Interviewer: What is the target, and where does the design start?

Designer: The target is a DUF4340 domain-containing protein from a Deltaproteobacteria bacterium; DUF marks a domain of unknown function. The binder is a minibinder of 63 residues. Both structures and outcomes here are computed: they rest on predicted interfaces, not on measured binding.

Interviewer: Here are the two starting sequences.
Target: MSWKKIGLYYLFAAVFGAYFFLFEWRPPKKLGLAEPGPTAQESQFLAIARDDIHGLILKRPNLALTFRRDGQRWTAVDPAGLEVPSDLLTSLVENLTPTKQIVIIAKEPKDFTPFGLNPPNTSVVVQDKTGKDVATVSLGGTNPTSSSVYARIEPSPQVYLLGQSVSYYAQLVFEKLNGKSEPVANSQ
Starting binder: EPLFARAYHRMSPEDQRRFVREVDYRFRELLEEAVERGEITEEEKEERMQEMRLNLDYYGEPQ

Co-folded model of the target and the binder:
């Protein structure tokens, strides 16, 4: 018999009891956790429509990868000739443009470091068909429930819960730079 | 000063993941039983699951 399992049950019983009395009947008051319904991002996470996204710049501290789209085909511009499957970049764009309501988990945090946003792990610059930068999305760490990553649209102070797949697809794109095989079996 | 936030942040990262997983599992079980009793709909169950997950995400964030 494991004492760790017994301790875990006591912890969960206390959590459930407190949750029903204190948190289930009261919405969080501190922060811009929005009720379901219209939000500042009601129609889109980004101001640009998915079909109008024609360029992406994926950035890490010492590295930037630039891609352009023509129809359904994505090609690498810098470094030129990098072979990346177009459906990886299409999936990345789809996860940057969710159709469902986006949660604002923090409206004006005093410090972005706990979110992994100072500095961010990865930044994505979104470009329109003319090559103009229309948004810079910073991606940080994973939320406690592991459903999302923390995201910020620079320079706005708001922190969003963006679907975790955005960081996964960004990582896969960077892995193609090194010529490593795609981890298809590890996608979750 | 929420008790959940203080207790959660004192856990190791491994214990934090276990805690969230177990709360999610147990809360879902309770709501499924309520659906079987006709007390809530499947849609209400999903809404309450999302609210619980948002609360865990809110109180589980470092300040």
């Amino acid at each position: 018999m494991s004492w760790k399992k017994i301790g875990l049950y006591y912890l969960f019983a206390a959590v459930f009891g407190a949750y029903f009395f204190l948190f289930e009947w009261r919405p969080p008051k501190k922060l811009g956790l929005a009720e379901p319904g219209p939000t500042a991002q009601e129609s889109q996470f980004l101001a640009i429509a998915r079909d109008d996204i024609h360029g992406l710049i994926l950035k890490r501290p010492n590295l930037a990868l630039t891609f352009r789209r023509d129809g359904q085909r994505w090609t690498a511009v810098d470094p030129a000739g990098l072979e990346v499957p177009s459906d990886l970049l299409t999936s990345l764009v789809e996860n940057l443009t969710p159709t469902k309501q986006i949660v604002i988990i923090a409206k004006e945090p005093k410090d972005f470091t706990p979110f992994g946003l100072n500095p961010p792990n990865t930044s994505v610059v979104v470009q329109d068909k003319t090559g103009k930068d229309v948004a810079t999305v910073s991606l940080g760490g994973t939320n406690p429930t592991s459903s999302s990553v923390y995201a910020r649209i620079e320079p706005s102070p708001q922190v969003y819960l963006l679907g975790q797949s955005v960081s996964y697809y960004a990582q896969l794109v960077f892995e193609k730079l090194n010529g490593k095989s795609e981890p298809v079996a590890n996608s979750q | 000063e929420p008790l959940f936030a203080r207790a959660y942040h004192r856990m190791s990262p491994e214990d934090q993941r276990r805690f969230v997983r177990e709360v999610d599992y147990r809360f879902r079980e309770l709501l499924e039983e309520a659906v079987e009793r006709g007390e809530i709909t499947e849609e209400e169950k999903e809404e309450r699951m999302q609210e619980m997950r948002l609360n865990l995400d809110y109180y589980g964030e470092p300040q």
What does the site look like?

Designer: Much of it is greasy. One target helix offers Tyr10, Ala14, Val15, Ala18, Phe21 and Leu22. A loop follows, with Trp25, Pro27, Pro28, Lys29, Lys30 and Leu31, then Pro36 and Pro38. Beside these lie strand residues Val103 and Ile105, the pair Pro114 and Phe115, and a more polar loop with Asn143, Pro144 and Thr145. The binder answers with helices 2 and 3, plus a short tail after helix 3.

Interviewer: Take the first mutant: arginine 53 to methionine with leucine 54 to phenylalanine. What happens?

Designer: In the starting design, our first reference, binder Arg53 rests against target Thr145 and Leu54 against Val103. The double mutant is predicted to bind far worse, so the reference stays. The model no longer settles on a placement, so there are no new contacts to read. Phenylalanine's extra bulk at 54 may be part of the problem, but the pair doesn't separate the two replacements.

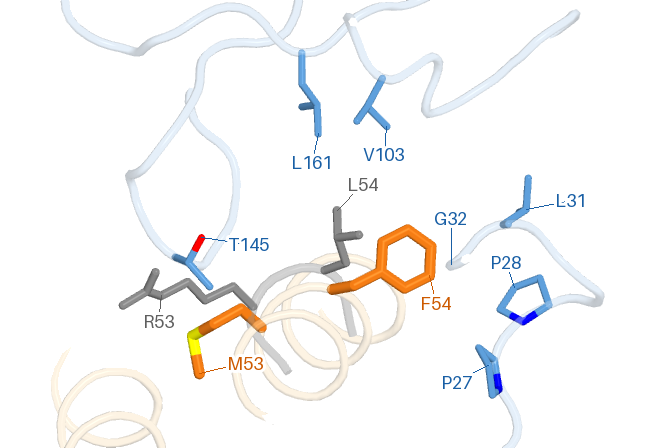
Binder replacements arginine 53 to methionine and leucine 54 to phenylalanine, near target Pro28, Leu31, Val103 and Thr145; old side chains are gray, new ones orange and target residues blue. Each close-up shows one of several predicted models, with close polar atoms joined by dashes; the text follows the consensus of the predictions, so the two can differ.

Interviewer: Next, glutamate 22 to valine, alone. What does the glutamate do beforehand?

Designer: Binder Glu22 lies against target Phe12. Its replacement is predicted to be harmless, roughly level with the reference, which is kept. Val22 has no lasting contact, the pose shifts, and binder Phe4 loses Val15 and Tyr19. A shorter side chain plausibly gives up the Phe12 contact, yet the contacts don't explain why the overall result holds steady.

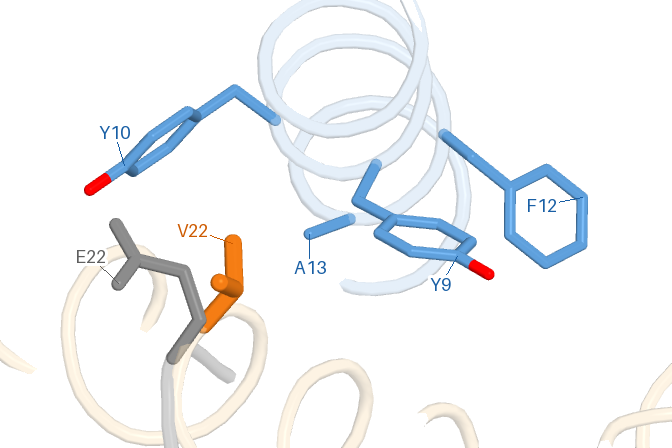
Binder glutamate 22 to valine, with target Tyr9, Tyr10, Phe12 and Ala13.

Interviewer: And leucine 56 to lysine?

Designer: Binder Leu56 sits on target Thr145. Lysine here is predicted to be severely harmful, and the reference is unchanged. No dependable pose remains. This is a single replacement, so the loss belongs to it; the likely reason is that a charged side chain is a poor substitute for an apolar one at a packed position.

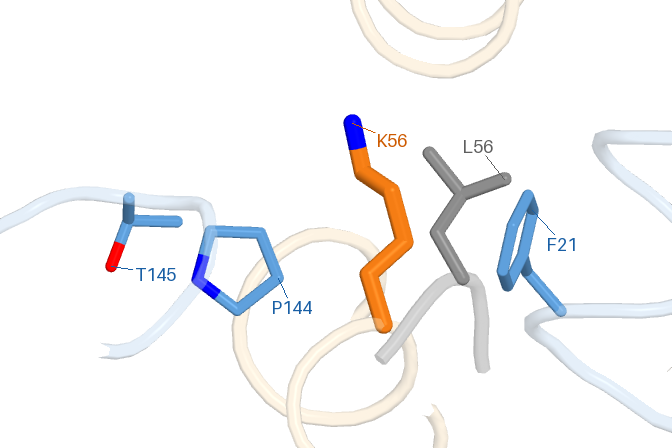
Binder leucine 56 to lysine, with target Phe21, Pro144 and Thr145.

Interviewer: Then methionine 52 to alanine together with glutamate 61 to methionine.

Designer: Binder Met52 only grazes target Tyr19, while Glu61 lies along Phe115. The mutant comes out far behind in the prediction, and the reference stands. Its placement is too uncertain to give contacts. Alanine is much smaller than methionine, so lost bulk at 52 is a possible cause, but the share due to position 61 is unknown.

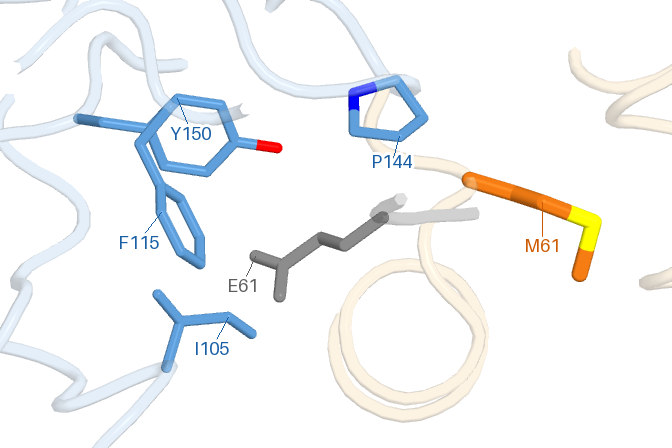
Binder glutamate 61 to methionine, laid onto the earlier design's pose, with target Ile105, Phe115, Pro144 and Tyr150.

Interviewer: How about tyrosine 8 to methionine with arginine 48 to asparagine?

Designer: Both old residues are marginal: Tyr8 is close to target Pro144, and Arg48 is close to Glu24. The mutant is predicted to bind worse, a plain loss rather than a collapse, and isn't carried forward. Neither new side chain holds a steady contact, and Phe4 loses Val15 as the pose shifts. Swapping arginine for asparagine removes a positive charge near an acidic target residue, which may contribute.

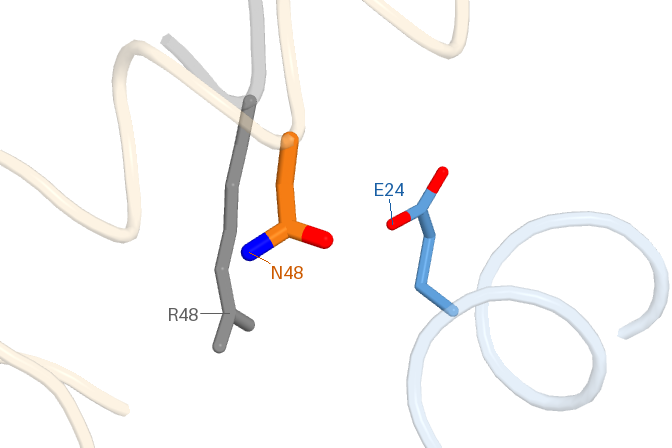
Binder arginine 48 to asparagine, with target Glu24.

Interviewer: Now tyrosine 59 to glutamate and glutamate 61 to lysine.

Designer: Binder Tyr59 stacks up against target Phe23, and Glu61 again meets Phe115. There is a large predicted loss, leaving the reference in place. The binder has no reliable position in the model. Putting a charge where an aromatic ring met another aromatic is a plausible cause, though the lysine arrives at the same time.

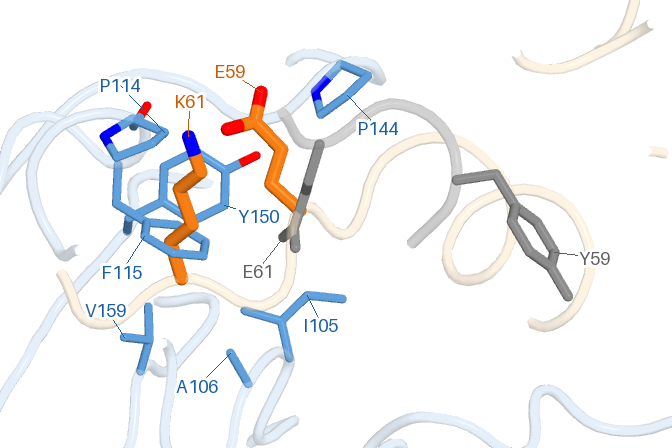
Binder tyrosine 59 to glutamate and glutamate 61 to lysine, laid onto the earlier design's pose, with target Ile105, Phe115 and Tyr150.

Interviewer: At the tail, proline 62 to phenylalanine with glutamine 63 to tryptophan?

Designer: Binder Pro62 contacts target Pro114, and Gln63 comes near the same residue. Two large aromatics here are predicted to destabilize the complex badly; the reference remains. Again the model finds no trustworthy pose. Too much bulk at the tail is a reasonable guess, but this mutant can't say which residue matters.

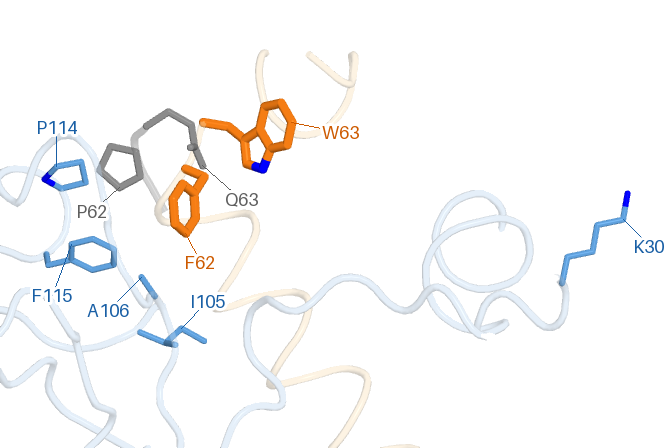
Binder proline 62 to phenylalanine and glutamine 63 to tryptophan, with target Lys30, Ile105, Pro114 and Phe115.

Interviewer: What about proline 62 to glycine, on its own?

Designer: The contact at stake is the one with target Pro114. This mutant also falls far behind in the prediction, so proline stays. No confident arrangement survives. Glycine has no side chain to offer Pro114 and is more flexible than proline, and either could account for the loss.

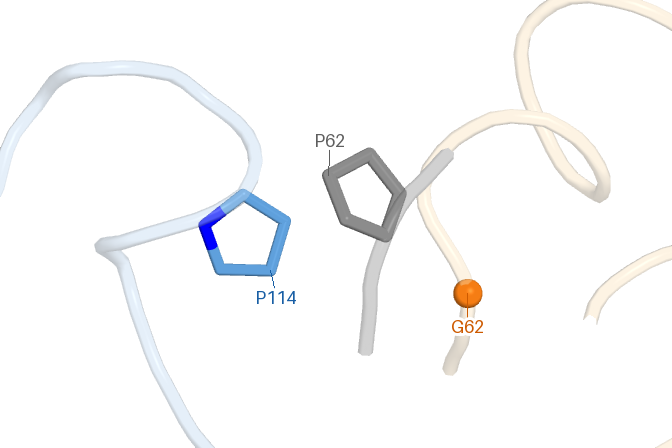
Binder proline 62 to glycine, with target Pro114.

Interviewer: And aspartate 57 to glycine with tyrosine 59 to glutamate?

Designer: Binder Asp57 is the polar centre of the interface. It hydrogen-bonds to target Asn143 and Thr145, including Thr145's backbone, and touches Pro144 and Leu161. Tyr59 meets Phe23. The pair is predicted to be very harmful, and the reference is retained. The predicted pose falls apart. Glycine can't make Asp57's side-chain hydrogen bonds, a likely factor, but glutamate 59 is present too.

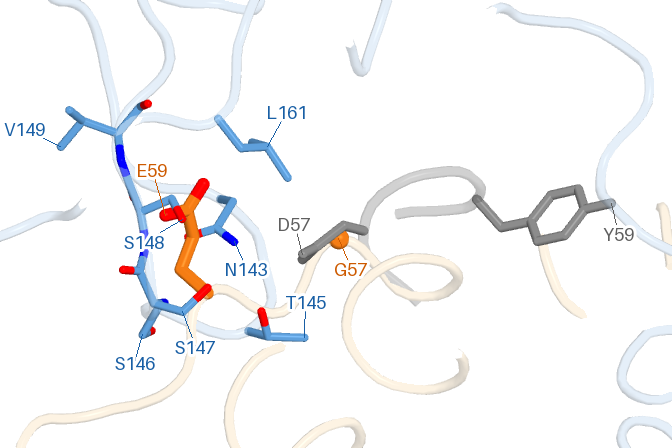
Binder aspartate 57 to glycine and tyrosine 59 to glutamate, laid onto the earlier design's pose, with target Asn143, Thr145 and Leu161.

Interviewer: Consider glutamate 51 to leucine.

Designer: Binder Glu51 sits near target Glu24, one negative charge facing another. The leucine mutant is predicted to bind better and becomes the new reference. Leu51 now lies against Trp25, Arg26 and Pro27, and binder Phe27 gains Trp25, while Phe4 gives up Val15 and Tyr19. The probable reason is simple: a like-charge clash goes and an apolar contact replaces it.

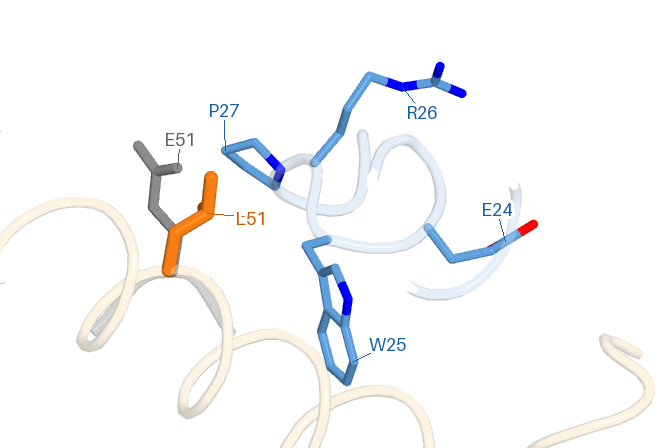
Binder glutamate 51 to leucine, with target Glu24, Trp25, Arg26 and Pro27.

Interviewer: With leucine 51 in place, try glycine 60 to leucine and glutamate 61 to isoleucine.

Designer: Gly60 is only just within reach of target Pro144, and Glu61 lies on Phe115. Together the replacements come out ahead in the prediction, and both are carried forward. Leu60 now covers Pro144, and Ile61 reaches Ile105 as well as Phe115. Added apolar surface against apolar neighbours is the likely benefit, though the two aren't tested apart.

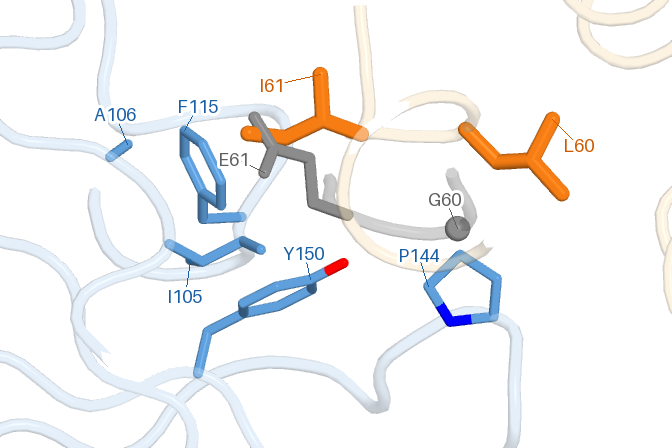
Binder glycine 60 to leucine and glutamate 61 to isoleucine, with target Ile105, Phe115, Pro144 and Tyr150.

Interviewer: Leucine 30 to methionine on that reference?

Designer: Binder Leu30 has no steady target contact. The replacement makes next to no predicted difference, so leucine 30 is kept. Met30 does reach target Phe21, but the pose shifts and Asp57 loses Leu161. One contact gained and one lost may roughly cancel.

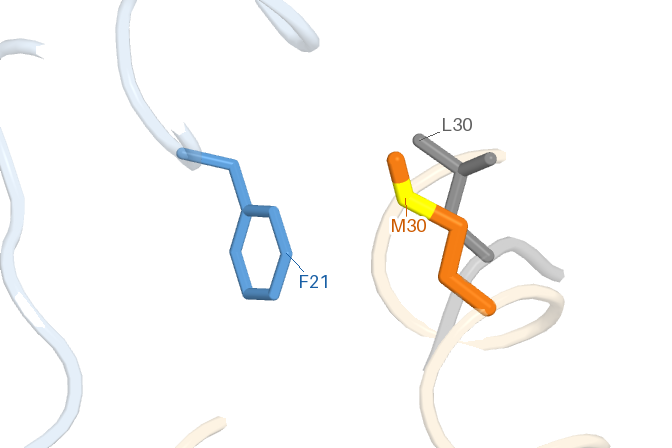
Binder leucine 30 to methionine, with target Phe21.

Interviewer: Here is proline 62 to phenylalanine again, this time without the change at 63.

Designer: In the current reference, Pro62 touches target Pro114, Phe115 and Tyr150. Phenylalanine alone is predicted to be strongly harmful, and the reference holds. Phe62 keeps only Phe115. Asp57 gains Pro144 but loses Leu161. The larger ring seems not to fit the place that proline fills.

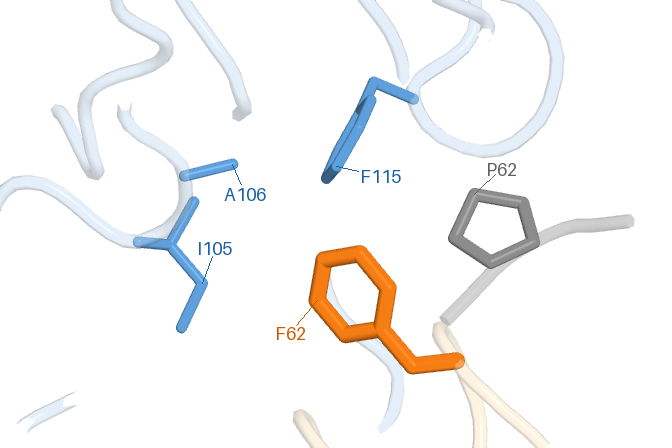
Binder proline 62 to phenylalanine, with the old binder laid onto the new pose and target Ile105, Ala106 and Phe115.

Interviewer: Alanine 7 to leucine?

Designer: Binder Ala7 has no steady partner. The mutant is predicted to bind about as well as the reference, no more, and isn't adopted. Leu7 gains target Phe12 as the pose shifts. The larger apolar side chain explains the contact, but nothing in the contacts shows why it brings no advantage.

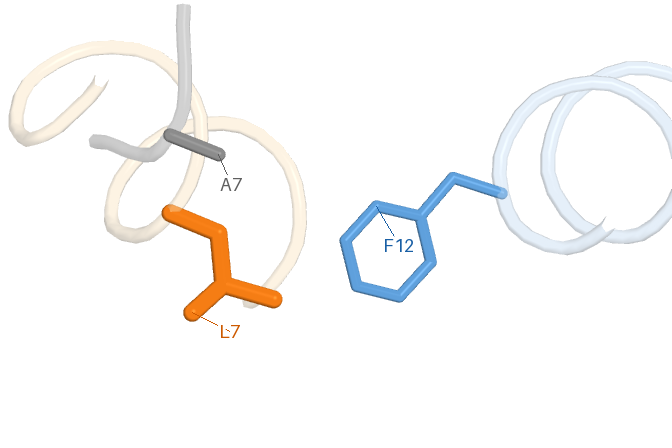
Binder alanine 7 to leucine, with target Phe12.

Interviewer: Phenylalanine 27 to tyrosine with asparagine 55 to tyrosine?

Designer: Neither old residue holds a steady target contact in this reference. The double mutant brings a predicted gain and becomes the new reference. Tyr27 meets target Leu22. Tyr55 lies against Pro28 and Pro38 and hydrogen-bonds to the backbone of Gly32. Nearby, binder Tyr58 picks up Gly37 and Pro38, while Asp57 loses Leu161. Tyrosine can pair an aromatic face with a polar hydroxyl, which suits this proline-rich loop, though the credit can't be divided between 27 and 55.

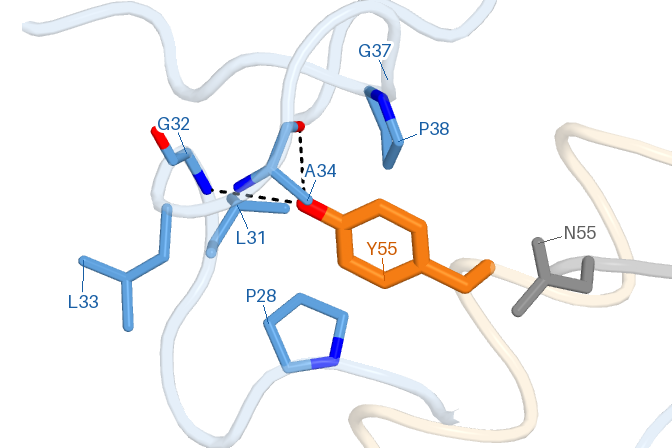
Binder asparagine 55 to tyrosine, with target Pro28, Gly32, Gly37 and Pro38.

Interviewer: And leucine 3 to glutamine with proline 62 to leucine?

Designer: Leu3 has no steady contact; Pro62 still touches target Pro114, Phe115 and Tyr150. The mutant is predicted to bind far worse, and the reference stays. Neither Gln3 nor Leu62 finds a steady contact, and Ile61 loses Ile105. Leucine is apolar like proline but lacks its rigid ring, which may matter, with the caveat that position 3 changes too.

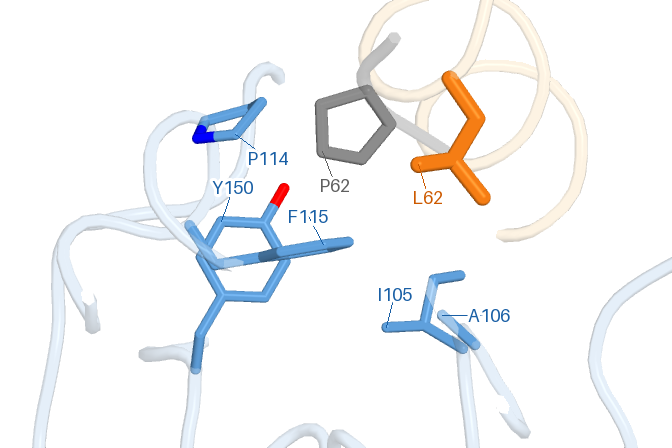
Binder proline 62 to leucine, with target Ile105, Pro114, Phe115 and Tyr150.

Interviewer: Which design is best overall?

Designer: The last reference, carrying leucine 51, leucine 60, isoleucine 61, tyrosine 27 and tyrosine 55. It is predicted to bind far better than the starting design, with a confident modelled interface.
Best design: EPLFARAYHRMSPEDQRRFVREVDYRYRELLEEAVERGEITEEEKEERMQLMRLYLDYYLIPQ

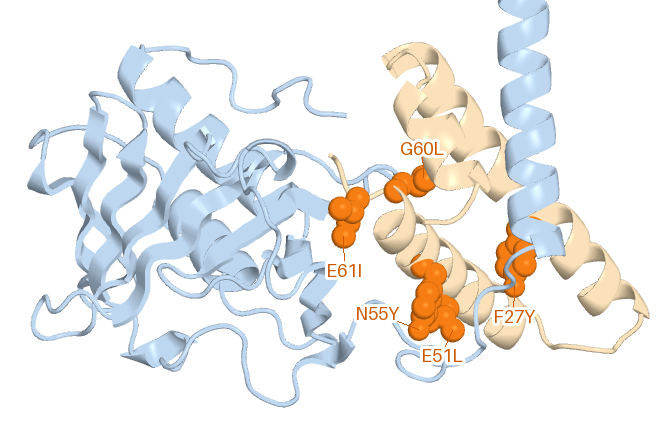
The whole complex, target pale blue and binder pale orange, with the side chains that differ from the start shown as orange spheres.

Interviewer: So what does this target want from a binder?

Designer: The predictions favor a third helix that is mostly apolar and aromatic, with one well-placed acid. At 51, leucine suits the Pro28 to Leu31 stretch, and an acid near Glu24 is best avoided. At 56, keep an apolar side chain such as leucine against Phe21 and Thr145; lysine fails there on its own. Tyrosine at 55 looks good against Pro28, Pro38 and Gly32, though it is tested only alongside tyrosine 27.

Aspartate 57 is worth keeping for its hydrogen bonds to Asn143 and Thr145. Tyrosine 59 is also worth keeping, since glutamate there appears in two failed pairs. Neither position is tested alone.

At the tail, leucine 60 and isoleucine 61 cover Pro144, Ile105 and Phe115, and gain as a pair. Methionine or lysine at 61 appears only in failed pairs, so apolar character may not be enough there. Proline 62 is the clearest demand: glycine and phenylalanine each fail alone, and leucine fails in a pair. Positions 7, 22 and 30 tolerate the changes tried, so the predictions favor spending effort on helix 3 and the tail instead.